# Fitting a nanobody to a helical surface

A tyrosine projects from one of the target's helices, beside a phenylalanine and a patch of smaller nonpolar residues. The target is a MalT-like TPR region domain-containing protein from an unclassified Mesorhizobium, possibly just one domain of it. All structures and binding outcomes here come from computation, not measurement.

Target: MQRFSVLHGLCASSYFAGKMEDAFALARQIVEFADRQVDPTFKLVAYRLLGTTQVLTGRSREALESLQSAERYRDPDR

Starting nanobody: QVQLVESGGGSVQAGGSLRLSCAASGNTYLILVMGWFRQAPGKEREGVAALVVPFDVTYYADSVKGRFTVSLDNAKNTVYLQMNSLKPEDTALYYCAATLRLSRGNFLGPGNYDYWGQGTQVTVSA

This is the structural model for those sequences.
Amino acid sequence: MQRFSVLHGLCASSYFAGKMEDAFALARQIVEFADRQVDPTFKLVAYRLLGTTQVLTGRSREALESLQSAERYRDPDR
Amino acid sequence: QVQLVESGGGSVQAGGSLRLSCAASGNTYLILVMGWFRQAPGKEREGVAALVVPFDVTYYADSVKGRFTVSLDNAKNTVYLQMNSLKPEDTALYYCAATLRLSRGNFLGPGNYDYWGQGTQVTVSA
């Protein structure tokens, strides 16, 4: 939990500072952490962040795949 | 490609609380910013609160800071506006809005939003 929140905050800070490639690199680390978690909400948040940073760095086809993956982890019946 | 449906409006006495909900459907994975707006009769639509979804960053109008809180339920893809310490001046039609574009400013400006709900009425009596 703490590591996820720290990385997420750093990713957001990088975006607001205009450092889009740094934000992308952090999003990849966030996905690696989230993939080891049981709660699918971590994966949802992580893949959405990856897709967002892929858009911001010009990786549009990869971004769509990442955003669609995030949607597959959504569980509205929980 | 995105549909927004507000709920939770109603009548309440001053000092009371209400929680508005905005359920998003359609291509919701493309939503980057969700906002709440309000319009009182004879006034322009004004921004109340916004949430930058991927980064979980919030913005509030000065008139509601400390009283209103915006949040997201990721599992249900639903954004909430918790309104506490309500005043008669908060009486308005409240709208949920969304945009697929990400900027670094003016999240309370209605011109930045592409999708809008139908609105839900909030009435606060003295």

Numbering is sequential along each chain, not by an antibody scheme. Residues belong to the binder unless marked as the target's. Each round makes substitutions in the parent, the best design so far, and is judged against it.

## CDR2 and its neighbouring loops

Problem: Phe55 in CDR2 nestles among target Cys11, Ala12, Tyr15, Leu49 and Thr52. Does F55L leave binding intact?

Solution: No, predicted binding is greatly impaired, and the binder cannot be placed reliably. Leucine is also hydrophobic, so the ring's size and flatness probably matter.

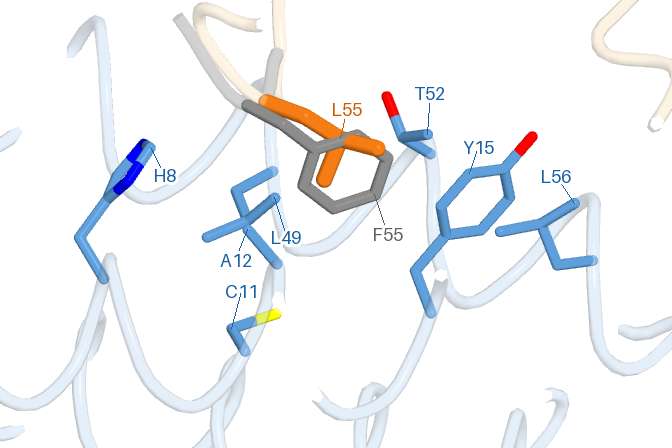
F55L near target Cys11, Ala12, Tyr15 and Leu49, with the old side chain gray, the new one orange and target residues blue. Throughout, dashed lines are the polar contacts of just the one model drawn; some don't hold up in repeat predictions, and the text doesn't count them.

Problem: Tyr29 in CDR1 lies against target Leu67, Gln68 and Glu71, and Val53 in CDR2 against target Arg48. Could Y29F with V53T weaken the interaction?

Solution: Yes, it likely weakens it severely, leaving the pose uncertain. One substitution removes a hydroxyl and the other adds one; their effects cannot be separated.

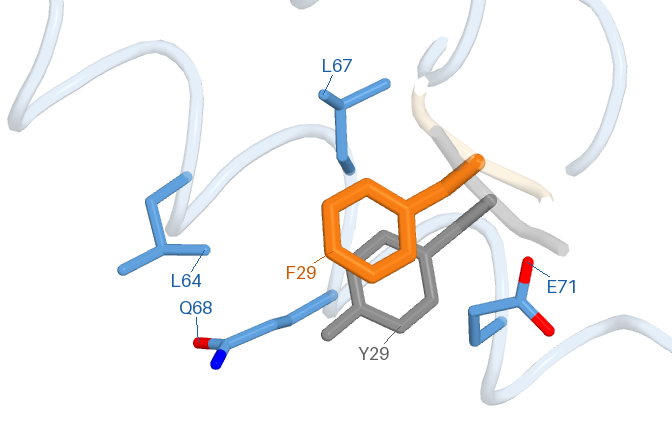
Y29F beside target Leu64, Leu67, Gln68 and Glu71.

Problem: Asp56 in CDR2 grazes target His8, while Gly105 in CDR3 has no lasting contact. Would you expect D56G with G105R to loosen the binder's hold?

Solution: No, the modelled hold is about the same, and the parent stays. Both positions remain peripheral, which may explain the tolerance. Phe107 reaches target Phe16, while Phe55 loses target Thr52.

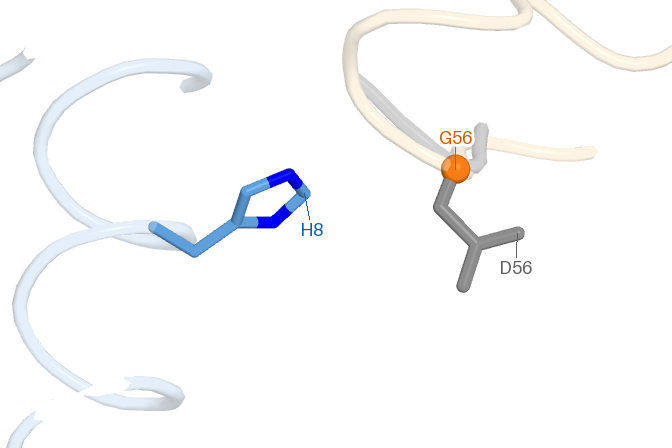
D56G beside target His8.

Problem: Phe55 occupies its nonpolar patch, and Leu102 in CDR3 touches target Tyr15 and Leu56. Does F55S with L102F improve binding, or is it a liability?

Solution: It is a major predicted liability, and no dependable pose emerges. Losing the Phe55 ring could suffice, so Phe102 cannot be judged separately.

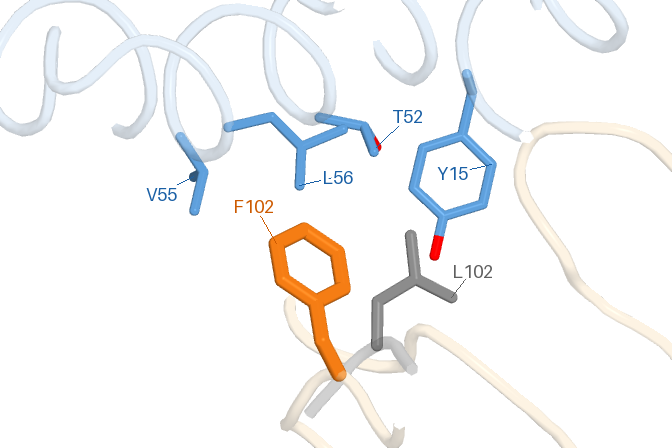
L102F laid onto the parent's pose, near target Tyr15, Thr52, Val55 and Leu56.

## Around target Tyr15 and Arg48

Problem: Arg104 in CDR3 rests on target Tyr15 and Phe16, while Gly105 makes no steady contact. Does R104Q with G105R leave binding intact?

Solution: Yes, and predicted binding improves, making this the parent. Gln104 has no stable partner, and Arg105 brushes target Tyr15, Phe16 and Met20. Leu102 and Ser103 let go of target Tyr15, while Thr28 gains a hydrogen bond to target Glu71 and Tyr29 reaches target Leu64. The binder may be settling differently, though neither substitution can claim the credit.

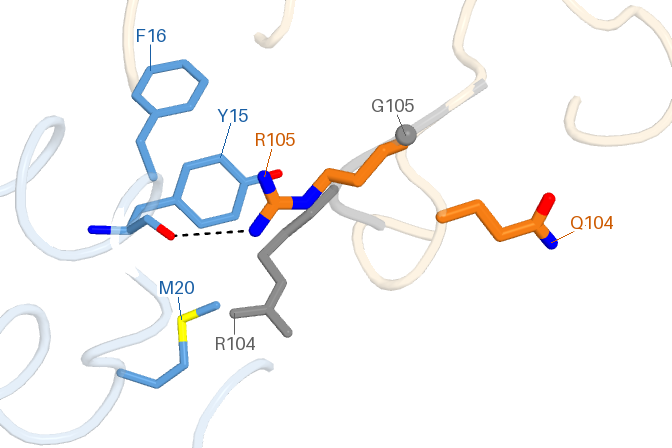
R104Q and G105R near target Tyr15, Phe16 and Met20, with the old binder laid onto the new pose.

Problem: Val53 leans on target Arg48, and Leu100 in CDR3 skims target Leu67. Could V53I with L100Q weaken the interaction?

Solution: Unlikely; the pair is expected to strengthen it and is carried forward. The contacts are unchanged and do not explain the gain. Isoleucine might cover more of the arginine's nonpolar stem, or glutamine might suit an exposed edge.

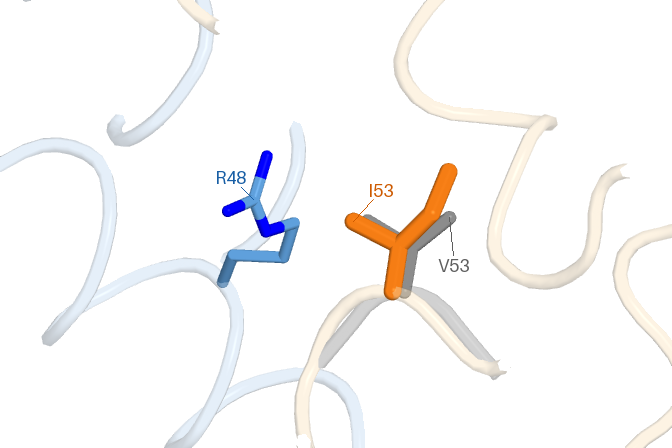
V53I beside target Arg48.

Problem: Leu32 in CDR1 lightly touches target Arg48, Thr52 and Leu67, and Phe55's patch now includes target Leu56. Would you expect L32T with F55A to loosen the hold?

Solution: Yes, the modelled hold loosens sharply, with no trustworthy pose. Alanine probably leaves the ring's space empty, obscuring any effect of Thr32.

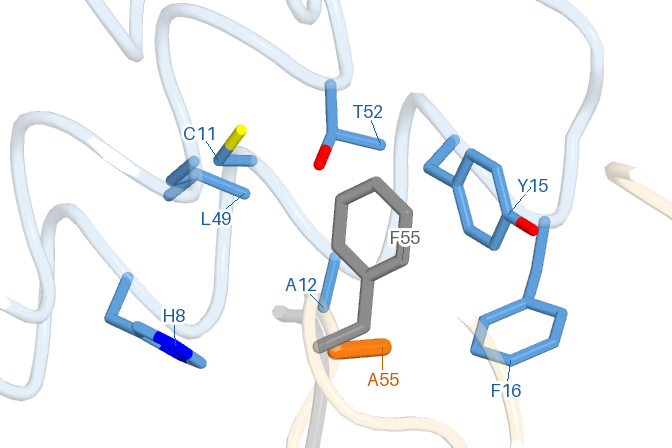
F55A near target Cys11, Ala12, Tyr15, Leu49 and Thr52.

Problem: Leu102 now rests against target Thr52. Does L102V improve binding, or is it a liability?

Solution: It improves predicted binding and joins the parent. Val102 touches target Thr52 and Leu56, its backbone hydrogen-bonds to target Tyr15, and Leu32 settles against target Leu67. The shorter side chain plausibly lets the loops sit closer.

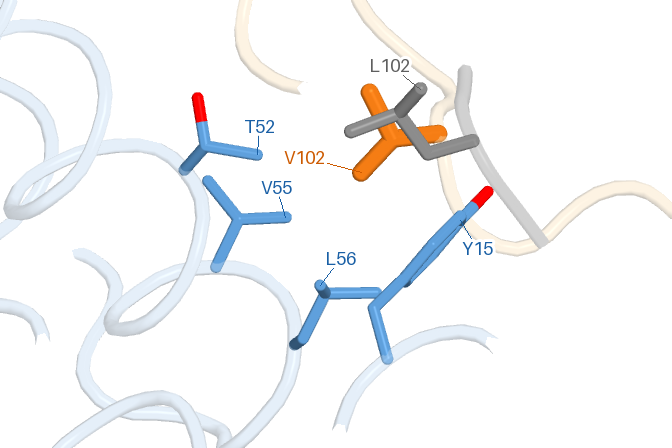
L102V near target Tyr15, Thr52, Val55 and Leu56.

## CDR1 and the central patch

Problem: Tyr29 covers target Leu64, Leu67 and Gln68, while Val102 meets target Tyr15, Thr52 and Leu56. Does Y29F with V102L leave binding intact?

Solution: No, computed binding is impaired. Phe29 keeps the tyrosine's partners, but position 102 loses its backbone hydrogen bond and Leu32 leaves target Leu67. Undoing the previous gain may be explanation enough.

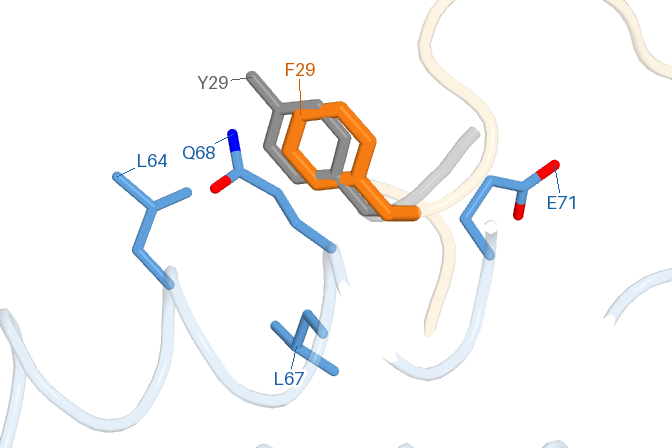
Y29F against target Leu64, Leu67 and Gln68.

Problem: Leu32 contacts target Arg48 and Leu67. Pro54 in CDR2 sits against target Arg48, Leu49 and Thr52, its backbone hydrogen-bonded to target His8. Could L32E with P54R weaken the interaction?

Solution: Yes, it likely weakens it drastically, and no convincing pose is found. Both substitutions put charge into nonpolar contacts, and losing proline may also relax the loop; either could be responsible.

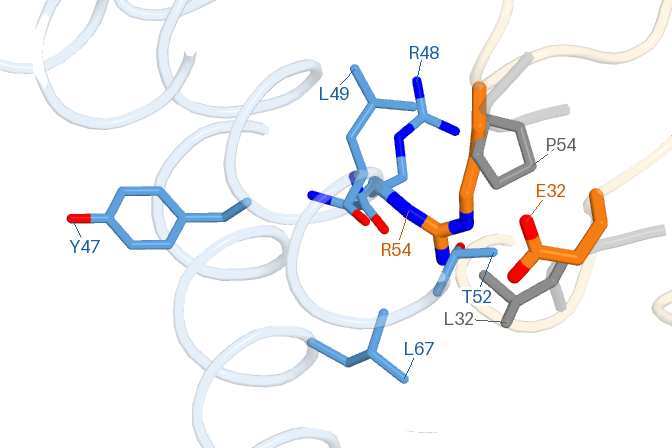
L32E and P54R near target Arg48, Leu49, Thr52 and Leu67.

Problem: Tyr29 still spans target Leu64, Leu67 and Gln68, and Val102 adjoins target Tyr15, Thr52 and Leu56. Would you expect Y29H with V102Q to loosen the hold?

Solution: Yes, it loosens in the model. His29 keeps only target Leu67, and Gln102 only target Leu56. Thr28's hydrogen bond also goes, and new contacts with target Tyr15 and Phe16 do not compensate. These polar replacements probably suit the leucine-rich surface less well.

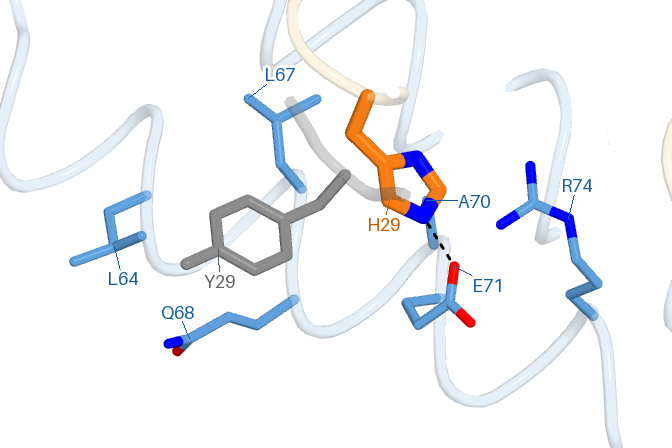
Y29H near target Leu64, Leu67, Gln68 and Glu71.

Problem: Phe55 is surrounded by target Cys11, Ala12, Tyr15, Leu49, Thr52 and Leu56. Does F55Y improve binding, or is it a liability?

Solution: It is a large predicted liability, although Tyr55 keeps all those partners except target Leu56. The patch may offer the added hydroxyl neither room nor a hydrogen-bond partner.

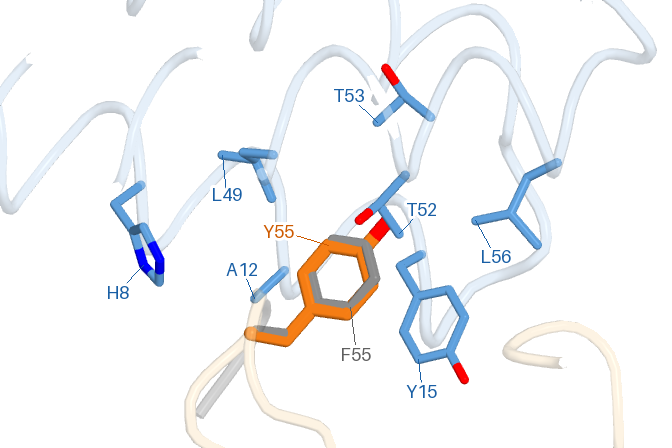
F55Y near target Ala12, Tyr15, Leu49, Thr52 and Leu56.

## The loops' edges and supports

Problem: Val57 in CDR2 touches target Phe16, while Gln104 has no regular partner. Does V57I with Q104R leave binding intact?

Solution: Yes, and modelled binding improves, giving a new parent. Ile57 lies against target Tyr15, which the restored Arg104 just brushes. Better coverage of that ring may help, but neither substitution is tested alone.

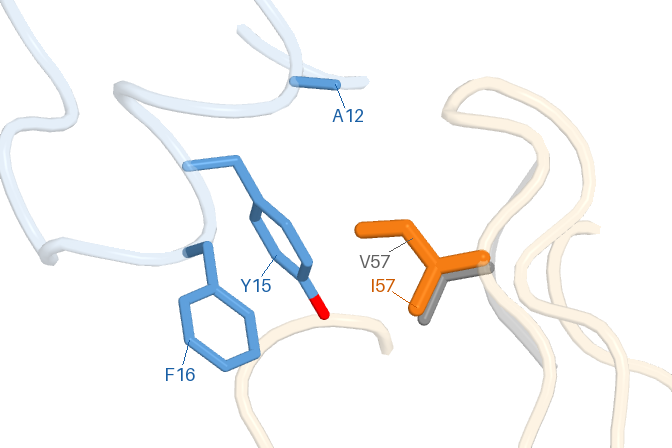
V57I near target Ala12, Tyr15 and Phe16.

Problem: Ile31 and Met34 in CDR1 make no sustained contact with the target. Could I31V with M34V weaken the interaction?

Solution: Unlikely; predicted binding stays similar, and the parent is retained. Neither valine engages the target, which probably explains the tolerance, though Leu32 loses target Thr52 and Val52 loses target Tyr15.

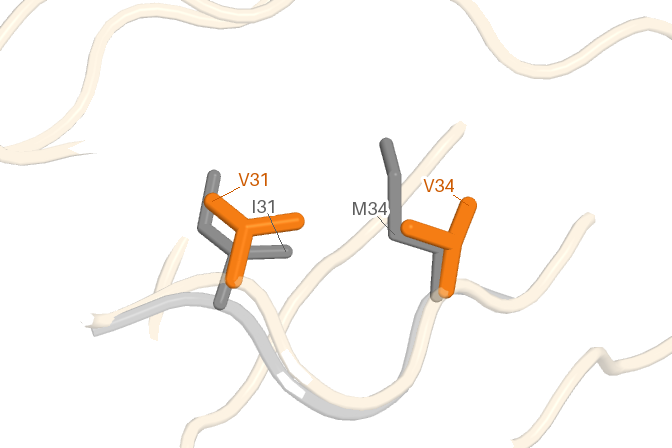
I31V and M34V, with no target residue close enough to draw.

Problem: In this parent, Tyr29 again meets target Leu64, Leu67 and Gln68, and Val102 meets target Tyr15, Thr52 and Leu56. Would you expect Y29F with V102L to loosen the hold?

Solution: Yes, the computed hold loosens. Phe29 retains its neighbours and Asn77 gains a hydrogen bond to target Arg74, but position 102 loses its backbone bond. Leu32 comes away from target Arg48, Thr52 and Leu67, suggesting a poorer fit.

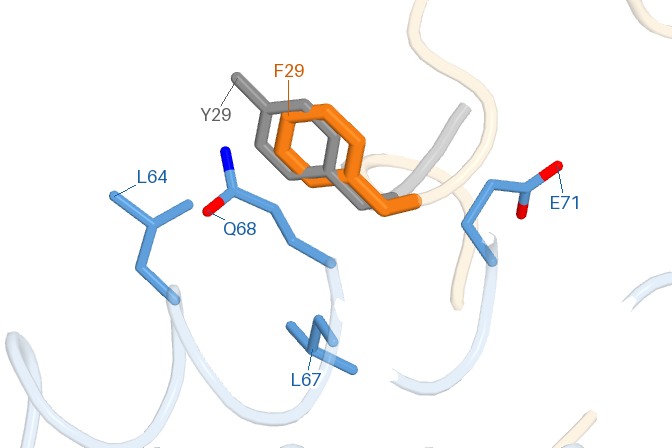
Y29F beside target Leu64, Leu67 and Gln68.

Problem: Val102 touches target Thr52 and Leu56 and bonds through its backbone to target Tyr15. Does V102L alone improve binding, or is it a liability?

Solution: It is a predicted liability. Leu102 keeps those contacts, hydrogen bond included, and Tyr29 gains target Glu71, yet Leu32 again loses its partners. Extra bulk at 102 may hold CDR1 away. This substitution could account for both setbacks that paired it with Y29F.

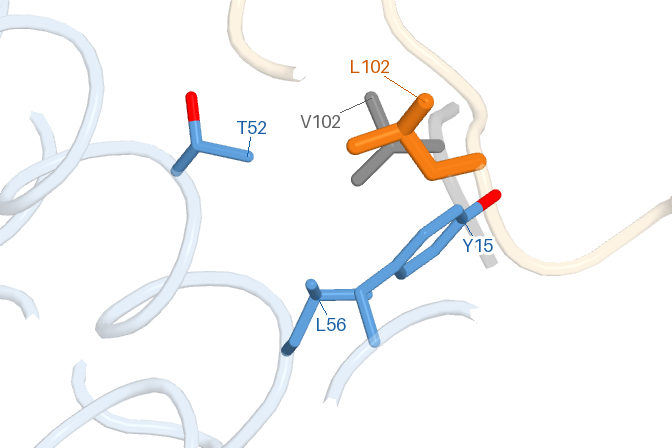
V102L near target Tyr15, Thr52 and Leu56.

Problem: Met34 has no persistent target contact. Does M34V alone leave binding intact?

Solution: Yes, predicted binding is essentially untouched, and the parent stands. Val34 also stays off the interface. Leu32 loses target Thr52, so that contact seems dispensable.

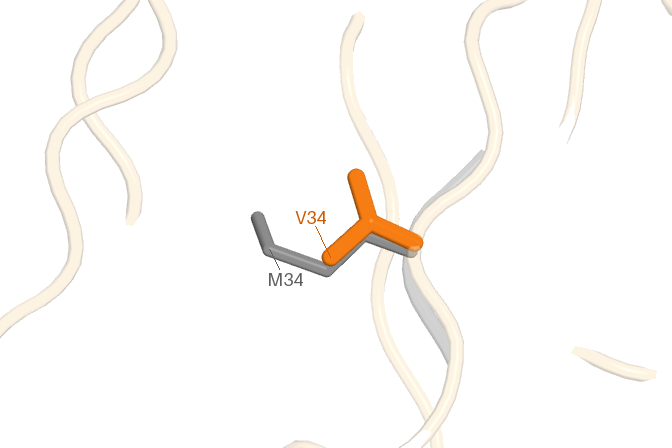
M34V, with no target residue near enough to show.

## What this target wants

The best design carries V53I, V57I, L100Q, L102V and G105R. It has a confidently modelled interface and is predicted to bind far better than the start.

Its sequence: QVQLVESGGGSVQAGGSLRLSCAASGNTYLILVMGWFRQAPGKEREGVAALVIPFDITYYADSVKGRFTVSLDNAKNTVYLQMNSLKPEDTALYYCAATQRVSRRNFLGPGNYDYWGQGTQVTVSA

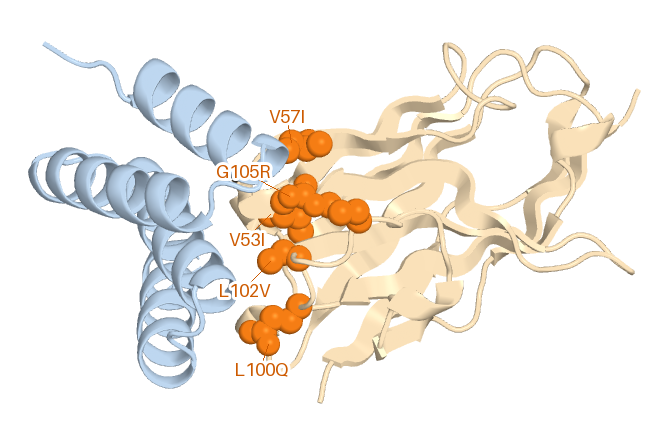
The whole final complex, with the target pale blue, the binder pale orange and side chains differing from the start as orange spheres.

The predictions favor phenylalanine at binder position 55, between target Tyr15 and Leu49, and compact valine at 102, against target Thr52 and Leu56. Val52, Ile57, Arg105 and the Val102 backbone surround target Tyr15, while nonpolar Leu32, Ile53 and Pro54 cover target Arg48. Tyr29 lies on target Leu64 and Leu67, although the need for its hydroxyl is unresolved. Hydrogen bonds join Thr28 to target Glu71, the Pro54 backbone to target His8, and framework Asn74 to target Arg48 and Arg74.

Positions 31, 34 and 56 appear tolerant. The predictions argue against shrinking Phe55, adding a hydroxyl to it, or lengthening Val102. On the weaker evidence of paired substitutions, they also disfavor polar or charged side chains at 32, 53 and 54, and histidine at 29.